The surface this antibody Fv covers is a patch of helices and neighbouring loops, mixing hydrophobic and charged side chains. It belongs to N-(5'-phosphoribosyl)anthranilate isomerase from Rhodobacterales, and the sequence shown may be one domain of that protein.

Target sequence: MTQTLKLLPPDLWFNQLFATKSAQRGGVVRRAVRDVERVMGRAQFEAMIKERGFQAIENGEQYIVLCNQRPVRLIR

Starting binder: VH: EVQLQESGAELVRPGTSVKMSCKAAGYTFTDYRIGWVKQRPGHGLEWIGDIGTRYGFKNYNEKFKGKATLTADTSSSTAYMQLSSLTSEDSALYYCARGLKDGPRVYDYWGQGTLVTVSA VL: DIVMTQSPASLSASVGETVTITCRASENIFKQLTWYQQKQGKSPQLLVYNANKLAEGVPSRFSGSGSGTQFSLKINSLQPEDFGSYYCQHYREDLVTFGTGTKLEIK

Backbone model:
Amino acid sequence: MTQTLKLLPPDLWFNQLFATKSAQRGGVVRRAVRDVERVMGRAQFEAMIKERGFQAIENGEQYIVLCNQRPVRLIR
Amino acid sequence: EVQLQESGAELVRPGTSVKMSCKAAGYTFTDYRIGWVKQRPGHGLEWIGDIGTRYGFKNYNEKFKGKATLTADTSSSTAYMQLSSLTSEDSALYYCARGLKDGPRVYDYWGQGTLVTVSA
Amino acid sequence: DIVMTQSPASLSASVGETVTITCRASENIFKQLTWYQQKQGKSPQLLVYNANKLAEGVPSRFSGSGSGTQFSLKINSLQPEDFGSYYCQHYREDLVTFGTGTKLEIK
């Protein structure tokens, strides 16, 4: 294959996750890990989350993205 | 020796556009956000927005959407801001500033400022 | 839309005095507040982040405190080099707002 594979560009896919009013107000977005792996891979996704200024938790088979920088306290 | 070197002063006409630059040195450019701040005499500091330098994610103050456009060029370690449809209200000193590594919008290093004067 | 209000707008004090500048946020910003110093004709410089963490190289006579909606910057034993303007800044969301500013004049 001599050409770049062009399914859905990772940056467009990533940005669409956060286009909702909830995300724009610092809310929560959830996404299946397998979808992340299929489109861009874990490392790129996690780096883009950090650059965007969000926080994320991997829980089971999903990412839970906190669209904010608020303190997080884990209750166990 | 972290440095943010901004482009020189601009004297421009109303209705035109201006593009200023912020060249980073002394650190890994793509690990840090670049923010932009407006300062007019007597008006304090006003945040315009910032840009993630690796993937180009932008956040704008609503007041500056449509006025300011932020870009970054990783190959030259340079961030840019373009101001469009200039009016006298755009006459100001414009700073670029570096955010914390992979962190919050806390600006630890600032450029020297680019003075923009909009004059008929 | 978070509004950051500083008081006083200006302040005169003598070398050796202790002063306190306040910053009020219109909404809860937790401890996501930063203080900057701007000397005349210079770029702003980071003093305090996360409400009470001193930036590297900042003298210990500076201290920040507060959480929620009320924050303070305290300067003990003022020095001549402390003259200038002071700004608070929030970063609770993806947005940033600067406070209205406080000009500190040394007599």

All structures and outcomes here are computed rather than measured, with each effect drawn from a comparison of predicted interfaces. H: and L: mark the binder's heavy and light chains, target residues have no prefix, and numbering is sequential along each chain. Each candidate is built from and compared with the parent sequence, the best design so far.

## Candidate 1

Does binding rise after the swaps H:R33Q and L:R92K?

No, it is predicted to stay about flat, so the parent sequence stands. In CDR-H1, glutamine keeps arginine's hydrogen bond to the backbone of E51. In CDR-L3, lysine still holds a positive charge near the positive R70. Both the helpful contact and the likely repulsion survive, which may be why little changes.

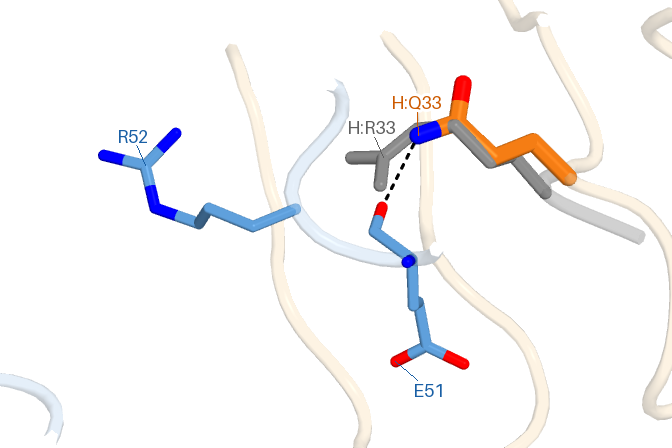
H:R33Q is shown with the old side chain in gray, the new one in orange, and target residues E51 and R52 in blue. The close-ups each come from a single predicted structure, whose polar contacts are dashed; the text goes by what most predictions agree on, which may be fewer bonds.

## Candidate 2

What do H:G52L and H:N59Q do to binding?

They greatly impair predicted binding and are discarded. In the parent sequence these CDR-H2 residues only graze E51 and R52, respectively. The candidate cannot be placed reliably on the target, so its contacts are unknown. Leucine may crowd a loop that needs glycine's small size, but the swaps are not tested separately.

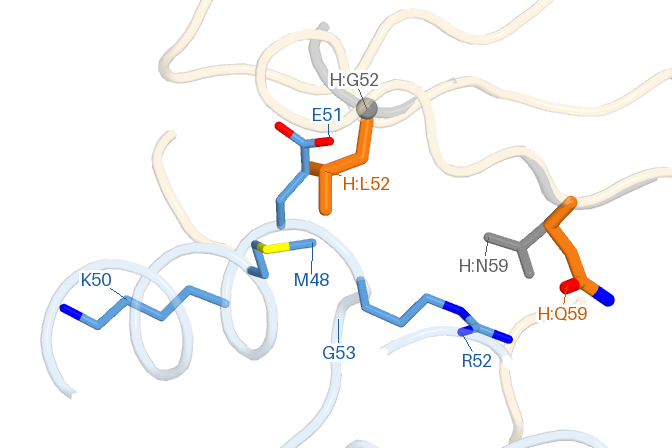
H:G52L and H:N59Q are overlaid on the parent sequence's pose, near E51 and R52.

## Candidate 3

What would you expect H:Y55F and H:F57M to do to binding strength, if anything?

Probably strengthen it, according to the prediction, and this candidate becomes the parent sequence. In CDR-H2, H:F55 loses tyrosine's hydroxyl and its contact with Q44 but still lies against A47, M48 and E51. H:M57 gives up F14 and N15, keeps M48, E51 and R52, and adds a hydrogen bond from its backbone to E51. A less polar ring and a flexible neighbour may fit this helix better, though either swap could carry the gain.

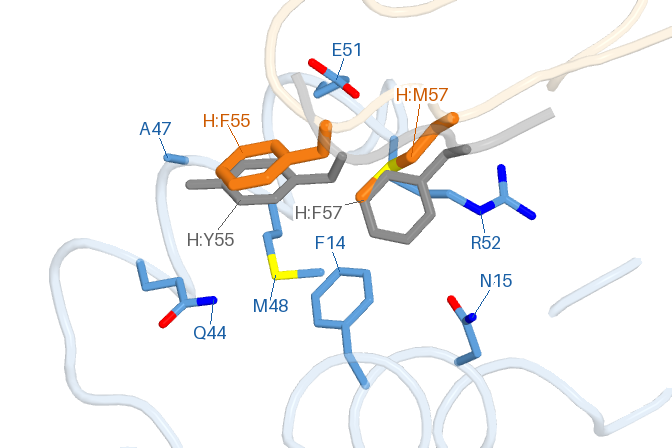
H:Y55F and H:F57M appear with F14, N15, Q44, A47, M48, E51 and R52.

## Candidate 4

Does binding rise with H:R33S and H:F55W?

No, computed binding falls sharply, and neither swap is kept. Serine in CDR-H1 loses the hydrogen bond to E51's backbone, perhaps because it lacks the reach of arginine or glutamine. Tryptophan keeps the old ring's contacts and adds Q44, while H:M57 shifts from M48 toward F14 and L:Q32 loses contact with R70. New hydrogen bonds from H:N59 and H:R105 to the target's backbone apparently do not compensate.

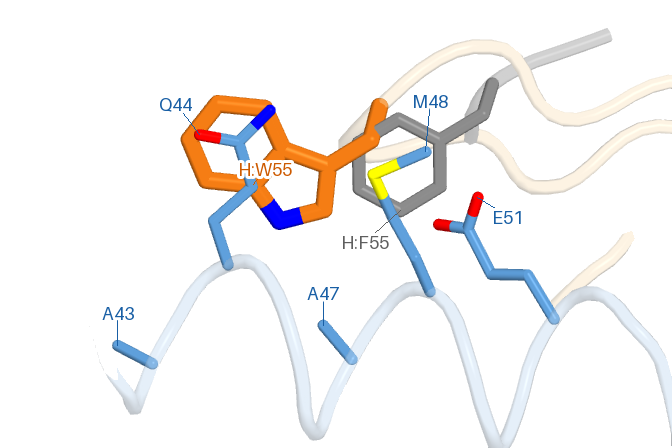
H:F55W is shown beside Q44, A47, M48 and E51.

## Candidate 5

How do H:F55R and H:M57L affect binding?

They severely impair modelled binding, and the parent sequence is retained. Both CDR-H2 positions rest on M48 and E51 beforehand, and no trustworthy arrangement emerges afterward. Arginine's charge may suit the nonpolar A47 and M48 poorly, and branched leucine may be less adaptable than methionine.

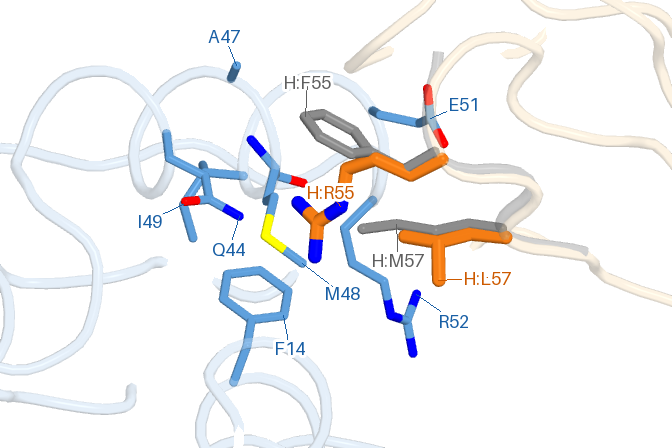
H:F55R and H:M57L are laid onto the parent sequence's pose, near A47, M48, E51 and R52.

## Candidate 6

What effect, if any, would you expect from H:D102S and H:G103M?

Predicted binding is much weaker, so both swaps are dropped. In the parent sequence's CDR-H3, H:D102 leans on K50 and the backbone of H:G103 hydrogen-bonds to Q69. The candidate's placement is too uncertain to read. Removing an acid beside a lysine, or restricting a flexible loop, could account for the loss.

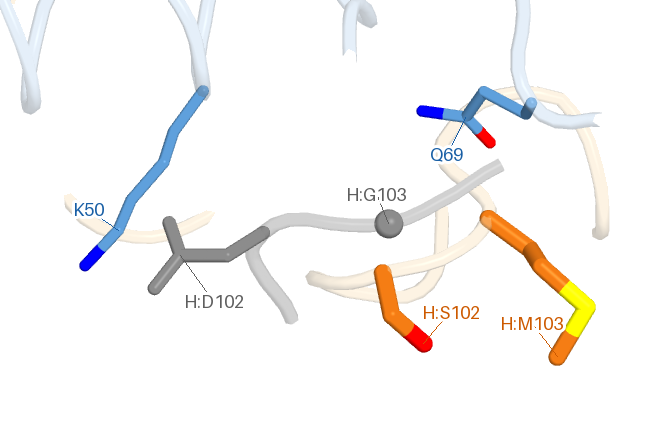
H:D102S and H:G103M are superimposed on the parent sequence's pose, with K50 and Q69.

## Candidate 7

Is binding stronger after H:F55Y and L:Q32E?

No, it falls in the prediction, and the parent sequence stays. Tyrosine regains Q44, while H:G56 and H:M57 lose their backbone hydrogen bonds to E51. In CDR-L1, glutamate keeps glutamine's contact with R70 and adds a salt bridge, but L:E93 loses its own bridge to that arginine. R70 thus only changes partners, and new hydrogen bonds from H:R33 and H:N59 to R52 do not seem to offset the losses.

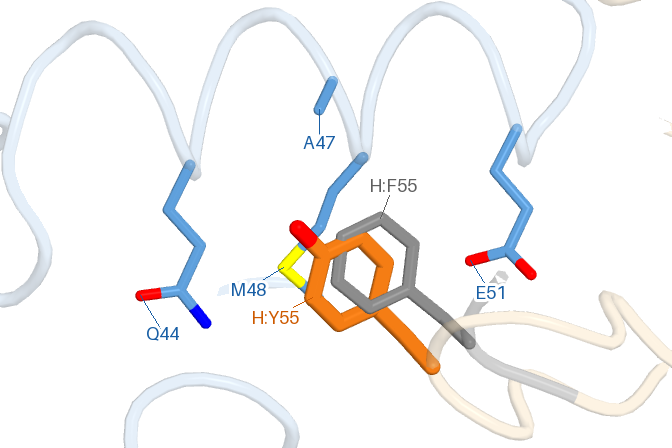
H:F55Y is drawn with Q44, A47, M48 and E51.

## Candidate 8

What happens to binding with H:T53Q, H:R54G and H:F55Y?

It is predicted to suffer greatly, and none of these swaps is carried forward. This CDR-H2 stretch centres on E51: H:T53 brushes it, and the backbones of H:R54 and H:F55 hydrogen-bond to it. The candidate has no dependable bound structure. Glycine may loosen the backbone that makes those bonds, but the cause cannot be assigned to one swap.

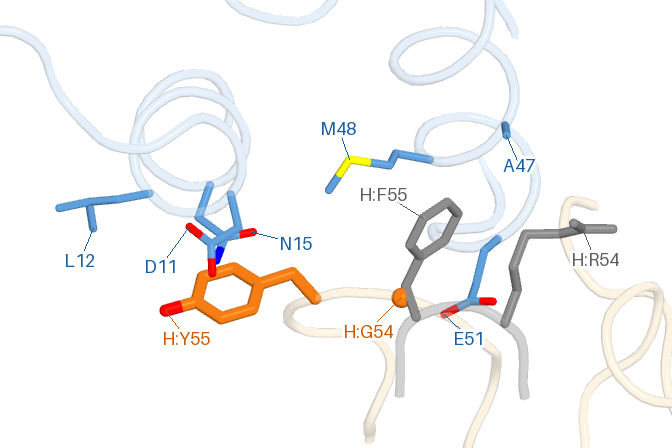
H:R54G and H:F55Y are overlaid on the parent sequence's pose, near N15, A47, M48 and E51.

## Candidate 9

How would you expect binding strength to respond to H:F55Y and L:Q32S?

It probably weakens, going by the prediction, so the parent sequence holds. Tyrosine again adds Q44 to the ring's contacts, and H:M57 picks up F14. Serine in CDR-L1 leaves R70 and only skims Q69 and P71. The lost contact with R70, the restored hydroxyl, or both may be responsible.

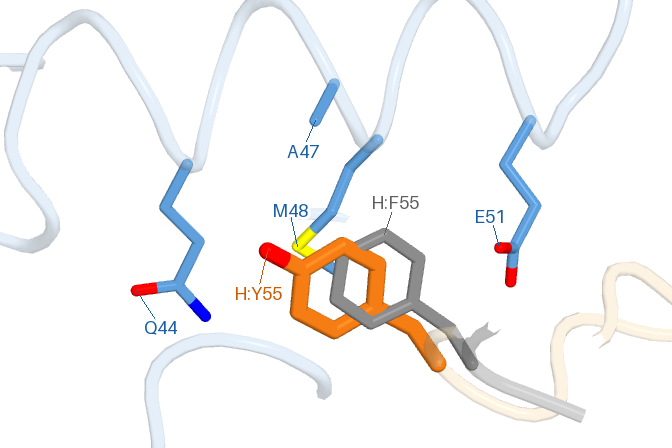
H:F55Y appears alongside Q44, A47, M48 and E51.

## Candidate 10

Does binding rise after L:Q32E and L:E93G?

Yes, predicted binding rises by a large margin, making this the new parent sequence. L:E32 adds a salt bridge to its position's contact with R70. In CDR-L3, glycine gives up the bridge that L:E93 makes to R70 and only lightly meets Q24, R25, G26 and C67.

The heavy chain adjusts too. H:M57 reaches F14, H:D102 bonds through its backbone to Q69, and H:R105 bonds to R52's backbone, while H:G56 and H:M57 lose their bonds to E51. Since L:Q32E also appears in candidate 7, its value may depend on context: R70 may need just one acid, with glycine letting CDR-L3 settle nearby.

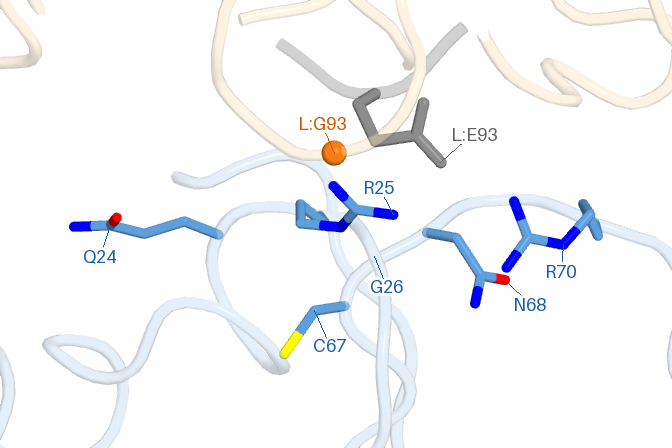
L:E93G is shown with Q24, R25, G26, C67 and R70.

## Candidate 11

What do H:G103N and L:R92L do to binding?

They leave computed binding essentially unchanged and are not adopted here. Leucine in CDR-L3 rests against R25, removing a positive charge near R25 and R70 but also a hydrogen bond to R25's backbone. Asparagine in CDR-H3, like glycine, hardly reaches Q69. New packing against D11, G53 and Q24 may be balanced by the loss of H:R33's bond to E51 and H:D102's contacts with K50 and Q69.

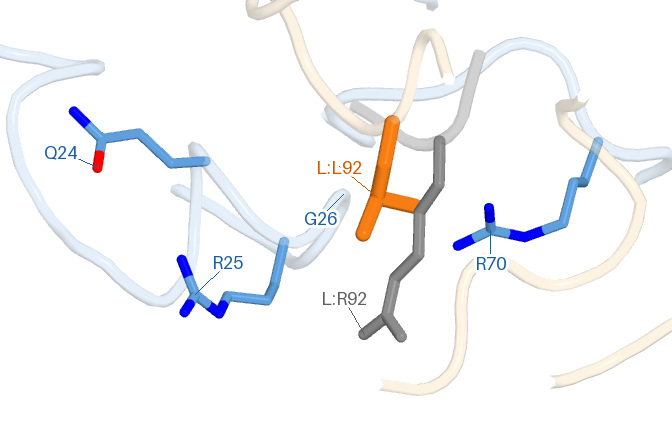
L:R92L is drawn beside Q24, R25, G26 and R70.

## Candidate 12

What would you expect of binding after H:R54V and L:E32S?

It is predicted to weaken, and both swaps are set aside. Valine in CDR-H2 preserves the backbone hydrogen bond to E51. Serine in CDR-L1 loses the salt bridge and most of the contact with R70. H:D102 also lets go of K50 and Q69, and L:D94 of Q24. The missing bridge is a plausible cause, although valine may contribute.

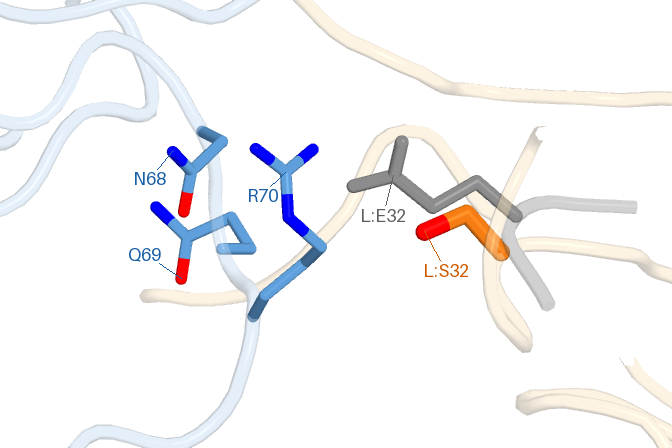
L:E32S appears with N68, Q69 and R70.

## Candidate 13

Does binding increase with H:G103F, L:F30W and L:R92L?

Yes, modelled binding rises, and all three swaps enter the parent sequence. Phenylalanine in CDR-H3 lies against Q69, which glycine only grazes. Tryptophan in CDR-L1 keeps the contact with R70, offering a broader ring of the kind that often suits arginine. Leucine again trades a hydrogen bond and a like charge for packing against R25, now joined by L:I2.

Elsewhere, contacts with D11 and G53 appear, while H:T53 loses a bond to E51 and H:D102 releases K50 and Q69. Candidate 11 carries the same leucine without a gain, so one or both new aromatic side chains likely make the difference.

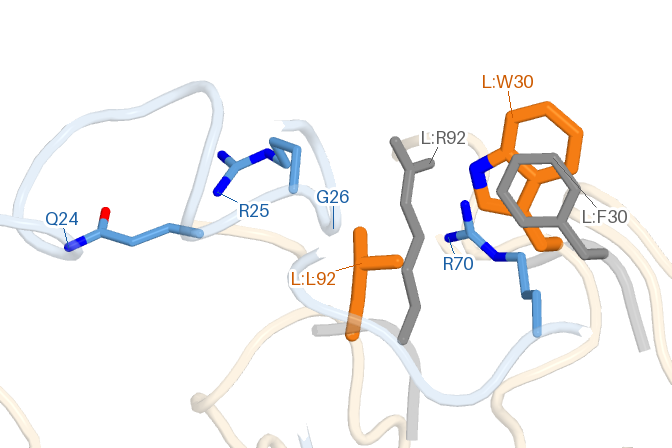
L:R92L and L:F30W are shown with Q24, R25, G26 and R70.

## Candidate 14

How do H:T53S, H:R105N and L:L92D affect binding?

They impair it heavily in the prediction, so the parent sequence is unchanged. Serine in CDR-H2 remains at the fringe of E51. Asparagine in CDR-H3 loses the hydrogen bond to R52's backbone. Aspartate in CDR-L3 stays against R25 and gains a salt bridge, but L:L95 leaves Q24 and H:M57 leaves D11. Those losses may outweigh an attractive new charge pair.

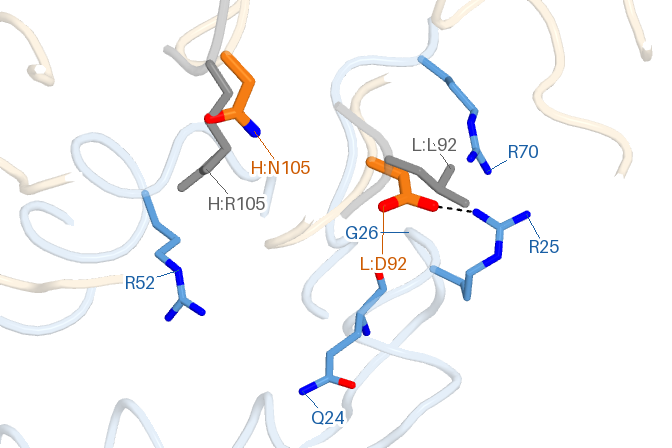
L:L92D and H:R105N are drawn with Q24, R25, R52 and R70.

## Candidate 15

What would you expect H:F55V and L:W30Q to do to binding strength, if anything?

Probably weaken it, by the computed comparison, and neither is kept. Valine in CDR-H2 still meets A47, M48 and E51, whereas glutamine in CDR-L1 scarcely reaches R70. H:G56 and H:M57 regain backbone bonds to E51, but these apparently cannot replace the surface of one or both aromatic rings.

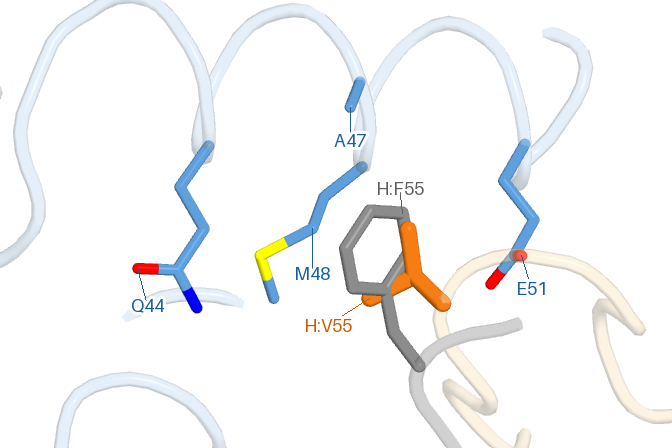
H:F55V is shown beside Q44, A47, M48 and E51.

## The resulting design

Candidate 13 is the best overall, with predicted binding far stronger than the starting binder's and a confidently modelled interface. It carries H:Y55F, H:F57M, H:G103F, L:F30W, L:Q32E, L:R92L and L:E93G.

Final binder: VH: EVQLQESGAELVRPGTSVKMSCKAAGYTFTDYRIGWVKQRPGHGLEWIGDIGTRFGMKNYNEKFKGKATLTADTSSSTAYMQLSSLTSEDSALYYCARGLKDFPRVYDYWGQGTLVTVSA VL: DIVMTQSPASLSASVGETVTITCRASENIWKELTWYQQKQGKSPQLLVYNANKLAEGVPSRFSGSGSGTQFSLKINSLQPEDFGSYYCQHYLGDLVTFGTGTKLEIK

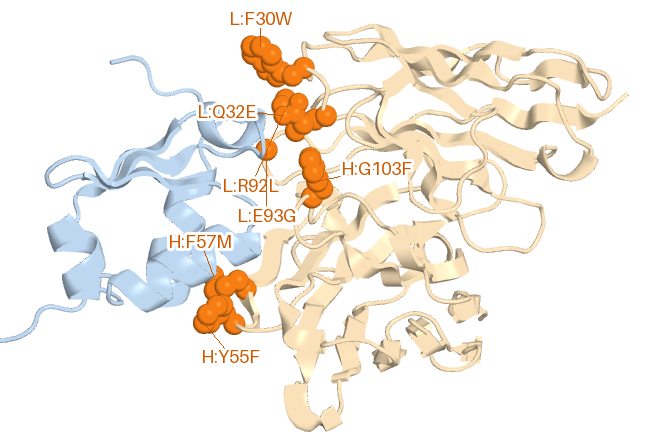
The whole final complex shows the target in pale blue, the binder in pale orange, and side chains that differ from the start as orange spheres.

## What does this target want from a binder?

On the heavy chain, the predictions favor hydrophobic CDR-H2 side chains: H:F55 against A47 and M48, and flexible H:M57 against D11, N15 and M48. The backbones of H:R54 and H:F55 hold E51. In CDR-H3, aromatic H:F103 covers Q69, H:P104 meets G53, and the long H:R105 reaches R52's backbone.

On the light chain, they favor meeting the target's arginines with both packing and acids. R70 takes aromatic L:W30 and acidic L:E32, with little more than backbone at L:G93. R25 takes nonpolar L:L92 and L:I2 plus acidic L:E27. L:D94 pairs with R52, and L:L95 rests on Q24.

Because swaps come in groups, the warnings are inferences. The predictions disfavor candidates that add bulk at H:G52, put glycine at H:R54, replace H:F55, shorten H:R33 or H:D102 to serine, trim H:R105, or shrink the side chains at L:W30 and L:E32. They also argue against buying a new salt bridge at the cost of the packing and hydrogen bonds around it.